Researcher: A phenylalanine on one of the target's helices lies against the CDR3 loop of this nanobody. The target is a bacterial Knr4/Smi1-like domain-containing protein, and numbering runs sequentially along each chain.

The target sequence is: MNKESLTEKLLNLVEGRETPESWRSWWDEHETELEALLNRGEFLKLKPCRHGFQWVPVFGSQKGAIAILEKSGTAFEASNLYQERYLAELDAFCKEQERVQREKQAKFKADNPEMFRRYPKFSKALAKVLDTSDEIKPAATEEQIGNQESVLDFTLPSQVREFFLLTAGINVSTGVILTLSGMFDLTIHGERYCVLGEFWKEADGDQLLLRPGEDTIWYYAHEQDKVKRLCNDMTELLEKKLARYLNEQ

The starting nanobody is: QWQLVESGGGLVQAGGSLRLSCTASGFTSFFRGIAWYRQTAGNEREWVAFITRGSRKKYAKSVKGRFTISRDNAKNTVYLQMNSLKPEDTAVYYCATVFRYTRYYFEPLYWGQGTPVTVSS

This is the structural model for those sequences.
Amino acid sequence: MNKESLTEKLLNLVEGRETPESWRSWWDEHETELEALLNRGEFLKLKPCRHGFQWVPVFGSQKGAIAILEKSGTAFEASNLYQERYLAELDAFCKEQERVQREKQAKFKADNPEMFRRYPKFSKALAKVLDTSDEIKPAATEEQIGNQESVLDFTLPSQVREFFLLTAGINVSTGVILTLSGMFDLTIHGERYCVLGEFWKEADGDQLLLRPGEDTIWYYAHEQDKVKRLCNDMTELLEKKLARYLNEQ
Amino acid sequence: QWQLVESGGGLVQAGGSLRLSCTASGFTSFFRGIAWYRQTAGNEREWVAFITRGSRKKYAKSVKGRFTISRDNAKNTVYLQMNSLKPEDTAVYYCATVFRYTRYYFEPLYWGQGTPVTVSS
């Protein structure tokens, strides 16, 4: 490949005559030659990115090609085709995601009337952020709760038990994890705790803790290795702390 | 139309500081927040920092304690304050909208054009 054939290819790209497929195929065939021919910055800007939308890589590469052609003094008329196709693809994706999210929120509300009655602020906040990757499990049975208490050698506070009788757990990508099966025993600075779940208030993976015989919810800031009192009970956790956090997402 | 515009890149000595800006316009509320990524020669883009619409902040291990992400809602701008810069921070820095995230990954949706940062020894 010579400078003249590269310039012709870059003009085809910039002026909208390449397809996403033709550009990717050509790039893959010539990548090693291009790495030697271009300086590092030019190469990185021209290299088509990996992306789920077909028009993103070619739109990104178009901008890199424009910079190369401008530096060489080559005249061109940039096409808006790639941007227009990318933005249309993006808009369609966003509209579909909004539709799917509204359906999931409506289903959550329809399936969980008691949770909305008992924990209205938490349930409303959760519904607004609920995404396709999030999980809300069906109610746990008394047997399932008893089995987990036996495994942990730990009696759950009554409000925590009541929560799991409404749902065996939630796993929310925004950093709220409360699952019955995910609970485990933890010793921190010589004190025994049961890990109730996660709440990423300060850092990813920070934990909610229970102490034997207490309703108090404790917070483990794991990067600081520090246990802090968070709130009085499960109801305050859900209706105040988690509801506020979820509304901020 | 949807736009993300980065600025603030440049050349700086090791130990120095830079503040990057990412100004957003035309976006809907369907995304979770804005992230900074960076790309070094021959590598895939690497996540650096993330801020939610509610100003919750997350950082990659390599930058925690040195970089601070923040937002100014009046200007629709997200900032990345980069302190104690090292030669390995040299990269093109991109901002992106984040559609979805977990503990382990982010799903960027729309990208800015990038702003180059060079940290000399």

How do they meet?

Modeller: All the structures and binding effects here are computed predictions, not experimental measurements. That phenylalanine is target F93, which forms a nonpolar patch with F53, Y86, L90 and C94. Binder W2, F30, F99, L109 and Y110 cover it. Elsewhere, binder R32, R56 and K58 form salt bridges with target D131, E248 and D204, respectively.

Researcher: What does K58→R + F99→W do to the nanobody?

Modeller: This mutant scores above the start and becomes the reference, the design that further replacements are made on and compared with. In CDR2, R58 keeps the salt bridge to target D204. In CDR3, W99 rests against target F93 and Q97, as phenylalanine does. Arginine offers more hydrogen-bond donors and tryptophan a broader ring, so either could help, but this comparison cannot separate them.

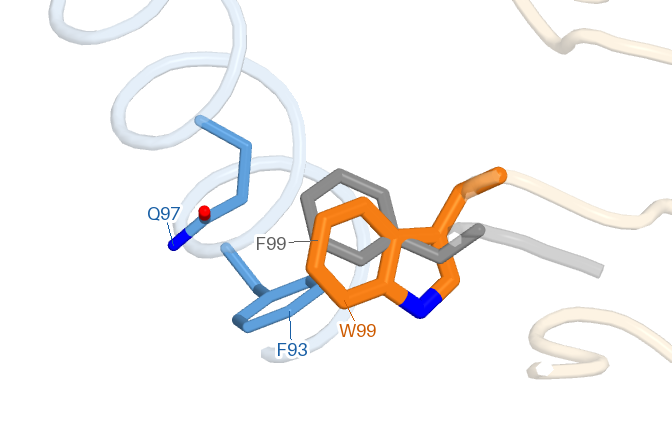
F99→W is shown beside target F93 and Q97, with the old side chain gray, the new one orange and target residues blue. The close-ups each come from a single predicted structure, whose polar contacts are dashed; the text goes by what most predictions agree on, which may be fewer bonds.

Researcher: What about L109→H in CDR3?

Modeller: It brings a large predicted loss, so leucine stays. Binder L109 nestles among target F53, L90 and F93. The mutant cannot be placed reliably on the target, leaving its contacts unknown. A polar, flat imidazole is probably a poor substitute for a branched hydrocarbon in such oily surroundings.

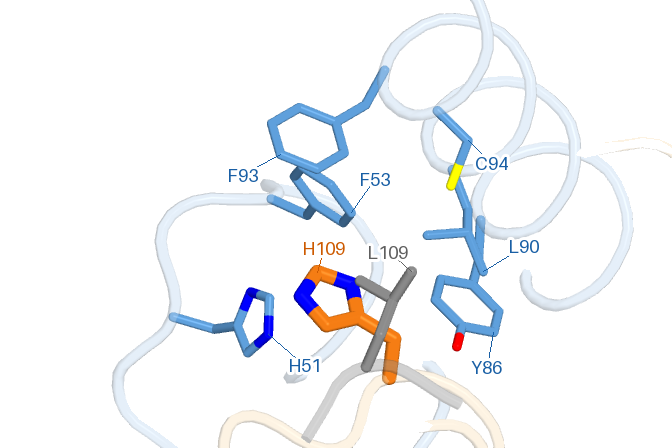
L109→H is shown with nearby target residues, including F53, L90 and F93.

Researcher: And taking position 58 back, with R58→K?

Modeller: That scores below the reference. Both side chains form a salt bridge with target D204, though with lysine the nearby binder R56 loses its packing against target E248. Since W99 is unchanged, this isolates a benefit of arginine at 58. Its reach or its flat guanidinium group may supply something that charge alone does not.

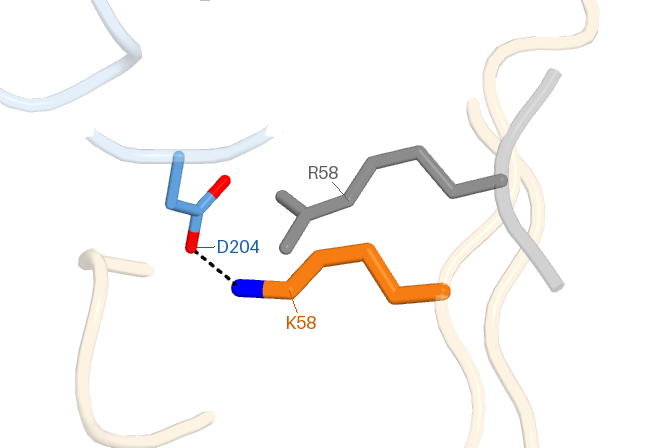
R58→K is shown next to target D204.

Researcher: How does a neutral side chain fare there, R58→N?

Modeller: It is predicted to bind worse, and R58 is kept. The salt bridge to target D204 becomes a hydrogen bond. Binder R56 also rearranges: it pairs with target D204, lies against W200 and hydrogen-bonds to Y245, but gives up its bonds to the W200 and K201 backbone and its packing on E248. Those new contacts apparently do not make up for the missing arginine.

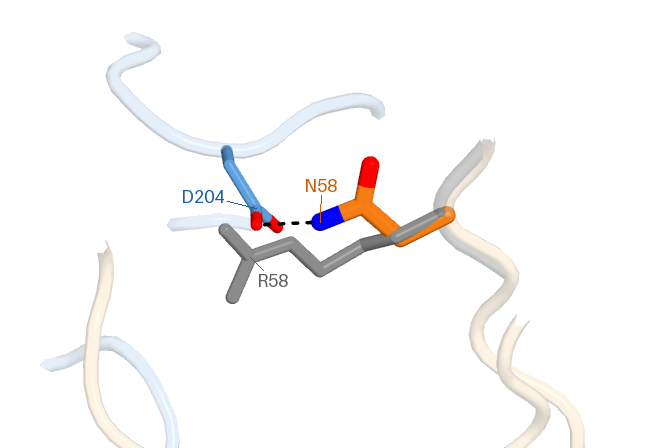
R58→N is shown near target D204, with the old binder laid onto the new pose.

Researcher: What happens with F30→I in CDR1?

Modeller: There is a predicted gain, and I30 joins the reference. In the previous reference, F30 only grazes target E98, whereas isoleucine settles against C94, Q97 and E98. The smaller, branched side chain seems to fit between these helical turns better than the ring.

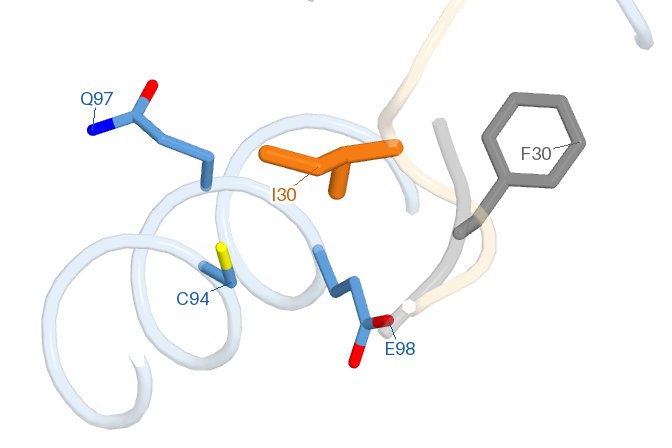
F30→I is shown with target C94, Q97 and E98.

Researcher: And T28→S, in the same loop?

Modeller: The mutant is predicted to bind better and is carried forward. Serine retains threonine's contact with target C94 and adds a hydrogen bond to E98, while binder F31 now reaches C94 too. Removing the methyl group may let the hydroxyl turn toward the carboxylate and the loop sit closer to the helix.

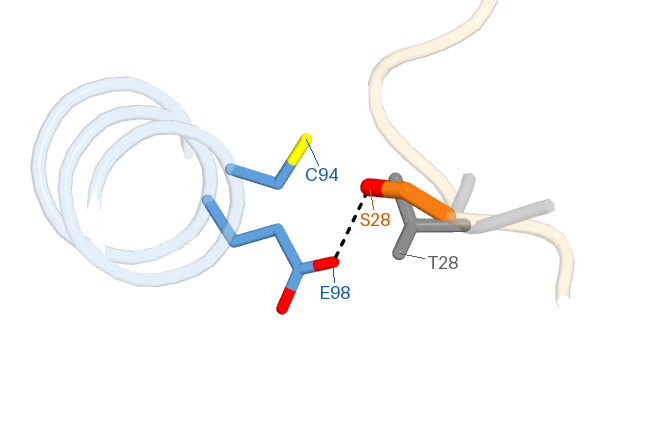
T28→S is shown beside target C94 and E98.

Researcher: What comes of S29→D + L109→K?

Modeller: The pair scores below the reference, and neither is kept. In CDR1, S29 brushes target E98, while D29 has no lasting partner. K109 still lies against target F53 and F93 but loses L90, and its backbone hydrogen bond moves from target Y86 to H51. Binder I30, F31 and R100 gain contacts with target F93, L90 and D131, respectively. A charge in the nonpolar patch could be the cost, as could an acid near E98.

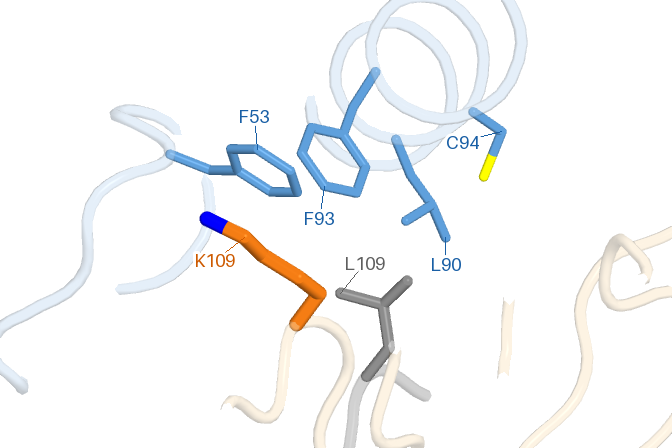
L109→K is shown among target F53, L90, F93 and C94.

Researcher: How about Y105→T in CDR3?

Modeller: It scores about level with the reference, which keeps Y105. Neither residue holds a consistent contact with the target, which probably explains why the ring can go with so little effect.

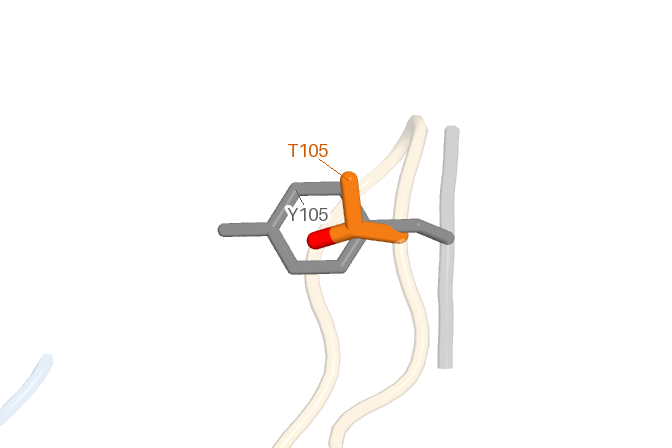
Y105→T is shown with no target residue close enough to be drawn.

Researcher: What does Y101→S do in that loop?

Modeller: Predicted binding is essentially unchanged, and the reference stands. Serine preserves the backbone hydrogen bond to target S173 but loses tyrosine's contact with T174 and its hydrogen bond to Q249. Meanwhile, binder R32 picks up target T174 and a salt bridge to D134. Either that compensates, or the tyrosine side chain contributes little.

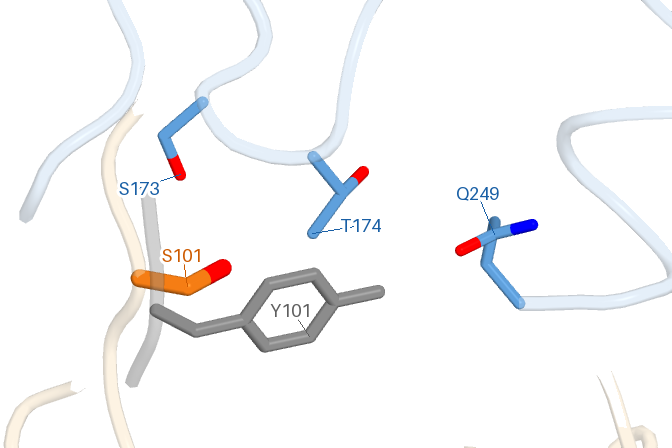
Y101→S is shown with target S173, T174 and Q249.

Researcher: And S55→G + R56→L + Y101→R?

Modeller: Together they give a predicted gain and form the new reference. In CDR2, G55 gives up serine's faint touch on target E248. L56 keeps the packing against target Y245 but loses arginine's contacts with E248, including the salt bridge, and its bond to the K201 backbone. Binder R101 leaves tyrosine's partners to lie against target W200 and pair with D204, a natural setting for a flat, positive group.

Elsewhere, binder S29 gains a hydrogen bond to target Q101, binder R32 adds target D134 and T174, and binder R103 loses its salt bridge to target E198. No single replacement can take the credit from this mutant alone.

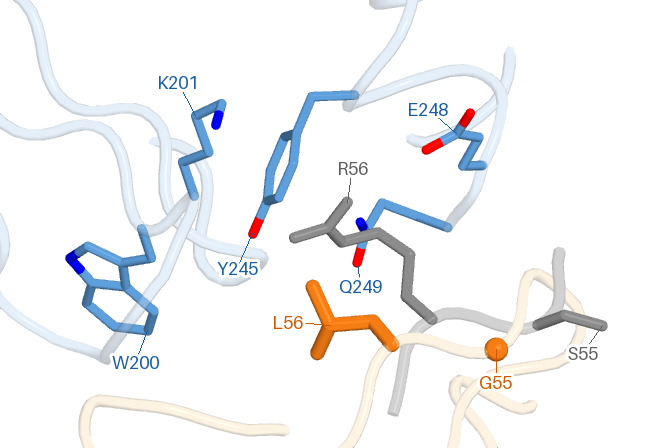
S55→G + R56→L is shown with target W200, K201, Y245, E248 and Q249.

Researcher: What if the binder then takes R101→Q?

Modeller: It is predicted to bind worse, so arginine remains. Glutamine trades target W200 and D204 for a backbone bond to S173 and contact with T174, much like tyrosine. Binder R103 regains target E198 but leaves D204, binder R58 loses target A203, and the S29 hydrogen bond disappears. This supports a contribution from R101 itself, plausibly through its salt bridge and aromatic contact.

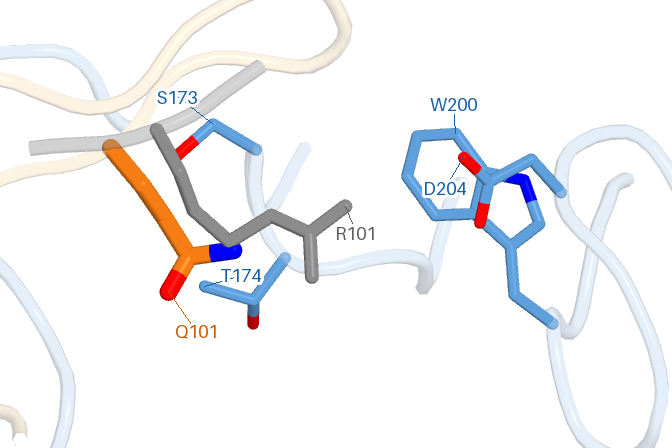
R101→Q is shown with target S173, T174, W200 and D204.

Researcher: How does Y104→D in CDR3 compare?

Modeller: There is no clear predicted gain or loss, and Y104 stays. Tyrosine lies against target D204 and hydrogen-bonds to E223. Aspartate loses both contacts and puts a negative charge near D204, which looks unfavorable, so the contacts do not readily explain the tie. The backbone hydrogen bond to D204 survives and may matter more than the side chain.

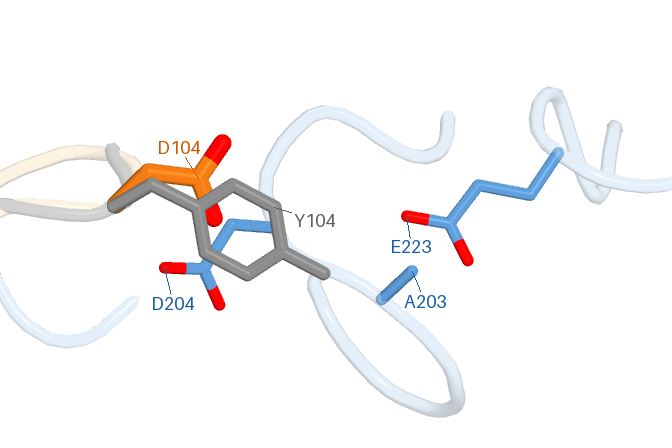
Y104→D is shown near target A203, D204 and E223.

Researcher: What about S28→G + T52→I?

Modeller: That mutant scores far below the reference and is dropped. It has no dependable pose, so only the old contacts offer clues. Glycine removes the S28 side chain, which meets target C94 and E98, and may loosen CDR1. In CDR2, T52 just reaches target E248 and Q249, where a larger nonpolar group might fit badly. Either replacement, or both, could be responsible.

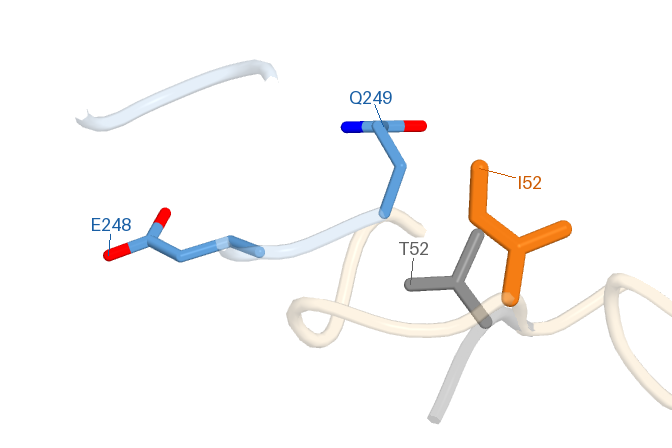
T52→I is shown near target E248 and Q249, with the mutant laid onto the earlier design's pose.

Researcher: And R32→L in CDR1?

Modeller: The predicted loss is large, and R32 is retained. Arginine forms salt bridges with target D131 and D134, bonds to the V129 backbone and rests against T174. Leucine merely skims T174 and Q249, and the nanobody shifts. Binder L56 loses target Y245, and binder R58 and R100 lose hydrogen bonds to target W200 and T132. New contacts, such as binder I30 with target F93, do not rescue it. R32 appears to anchor the whole pose at this acidic loop.

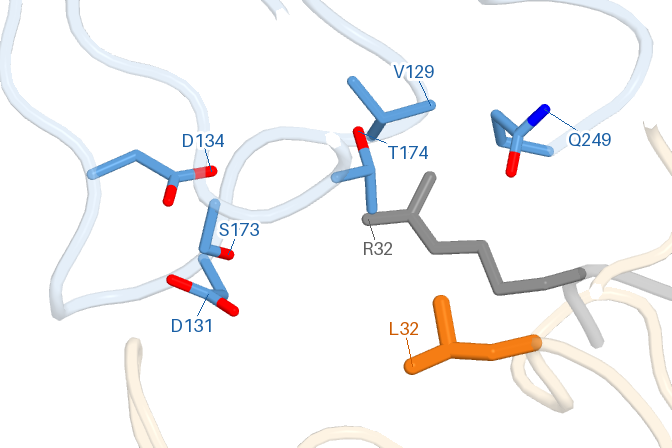
R32→L is shown with target residues including V129, D131, D134 and T174.

Researcher: What happens on restoring phenylalanine with W99→F?

Modeller: It is predicted to bind far worse, so tryptophan stays. Both rings contact target F93 and Q97, yet the pose moves. Binder R32 loses target V129 and its salt bridge to D131, bonding to the Q249 backbone instead. Binder S29 loses target Q101, while binder L109 gains a backbone bond to target Y86. In this reference, the larger ring may hold the nanobody at an angle that lets CDR1 reach its partners.

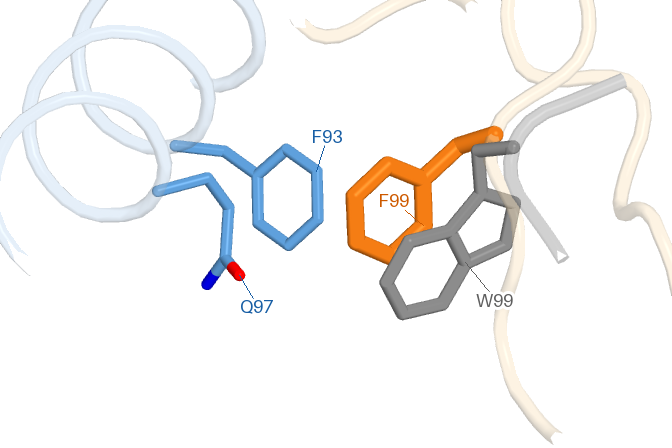
W99→F is shown against target F93 and Q97.

Researcher: How does S29→D + R103→L fare?

Modeller: It scores far below the reference, and neither replacement is adopted. No trustworthy pose emerges. In the reference, binder S29 hydrogen-bonds to target Q101, and R103 in CDR3 lies along target W200, D204 and G205. Adding an acid and removing a base may both be costly against this acidic surface. D29 appears in two losing mutants, but never alone, so its share is uncertain.

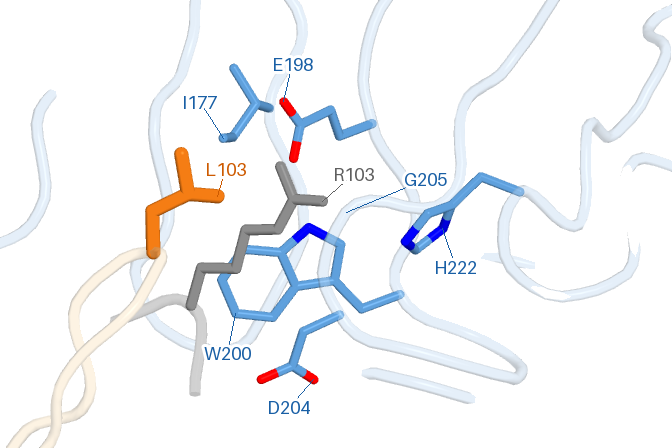
R103→L is shown near target E198, W200, D204 and G205, with the mutant laid onto the earlier design's pose.

Researcher: Which design comes out best overall?

Modeller: The one carrying T28→S + F30→I + S55→G + R56→L + K58→R + F99→W + Y101→R. It scores far above the start, and its interface is predicted with confidence.

Its sequence is: QWQLVESGGGLVQAGGSLRLSCTASGFSSIFRGIAWYRQTAGNEREWVAFITRGGLKRYAKSVKGRFTISRDNAKNTVYLQMNSLKPEDTAVYYCATVWRRTRYYFEPLYWGQGTPVTVSS

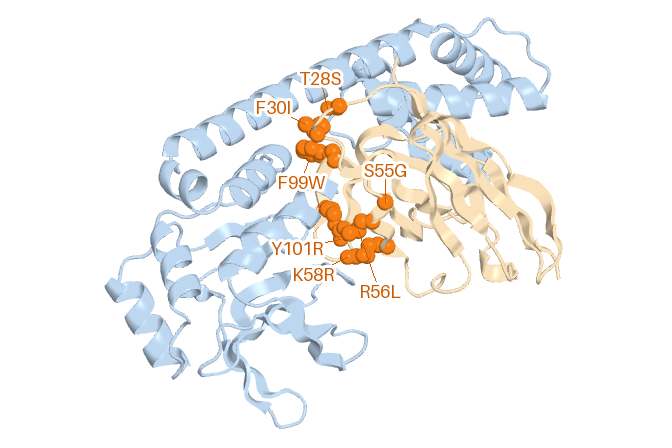
The whole final complex is shown with the target pale blue, the binder pale orange and the side chains that differ from the start as orange spheres.

Researcher: So what does this target want from a binder?

Modeller: The predictions favor nonpolar cover around target F93 and its helix: tryptophan at binder 99, leucine at 109 and isoleucine at 30, with serine at 28 reaching target E98. Binder W2 and Y110 also cover this helix, though neither is varied. At the acidic loops, they favor arginine: at binder 32 for target D131 and D134, and at binder 58 and 101 for target D204 and W200. Binder 104 and 105 tolerate the replacements tried.

They disfavor leucine at binder 32, a smaller ring at 99, histidine at 109, lysine or asparagine at 58, and glutamine in place of R101. G28, D29, I52, L103 and K109 also warrant caution, although each is seen only alongside another replacement.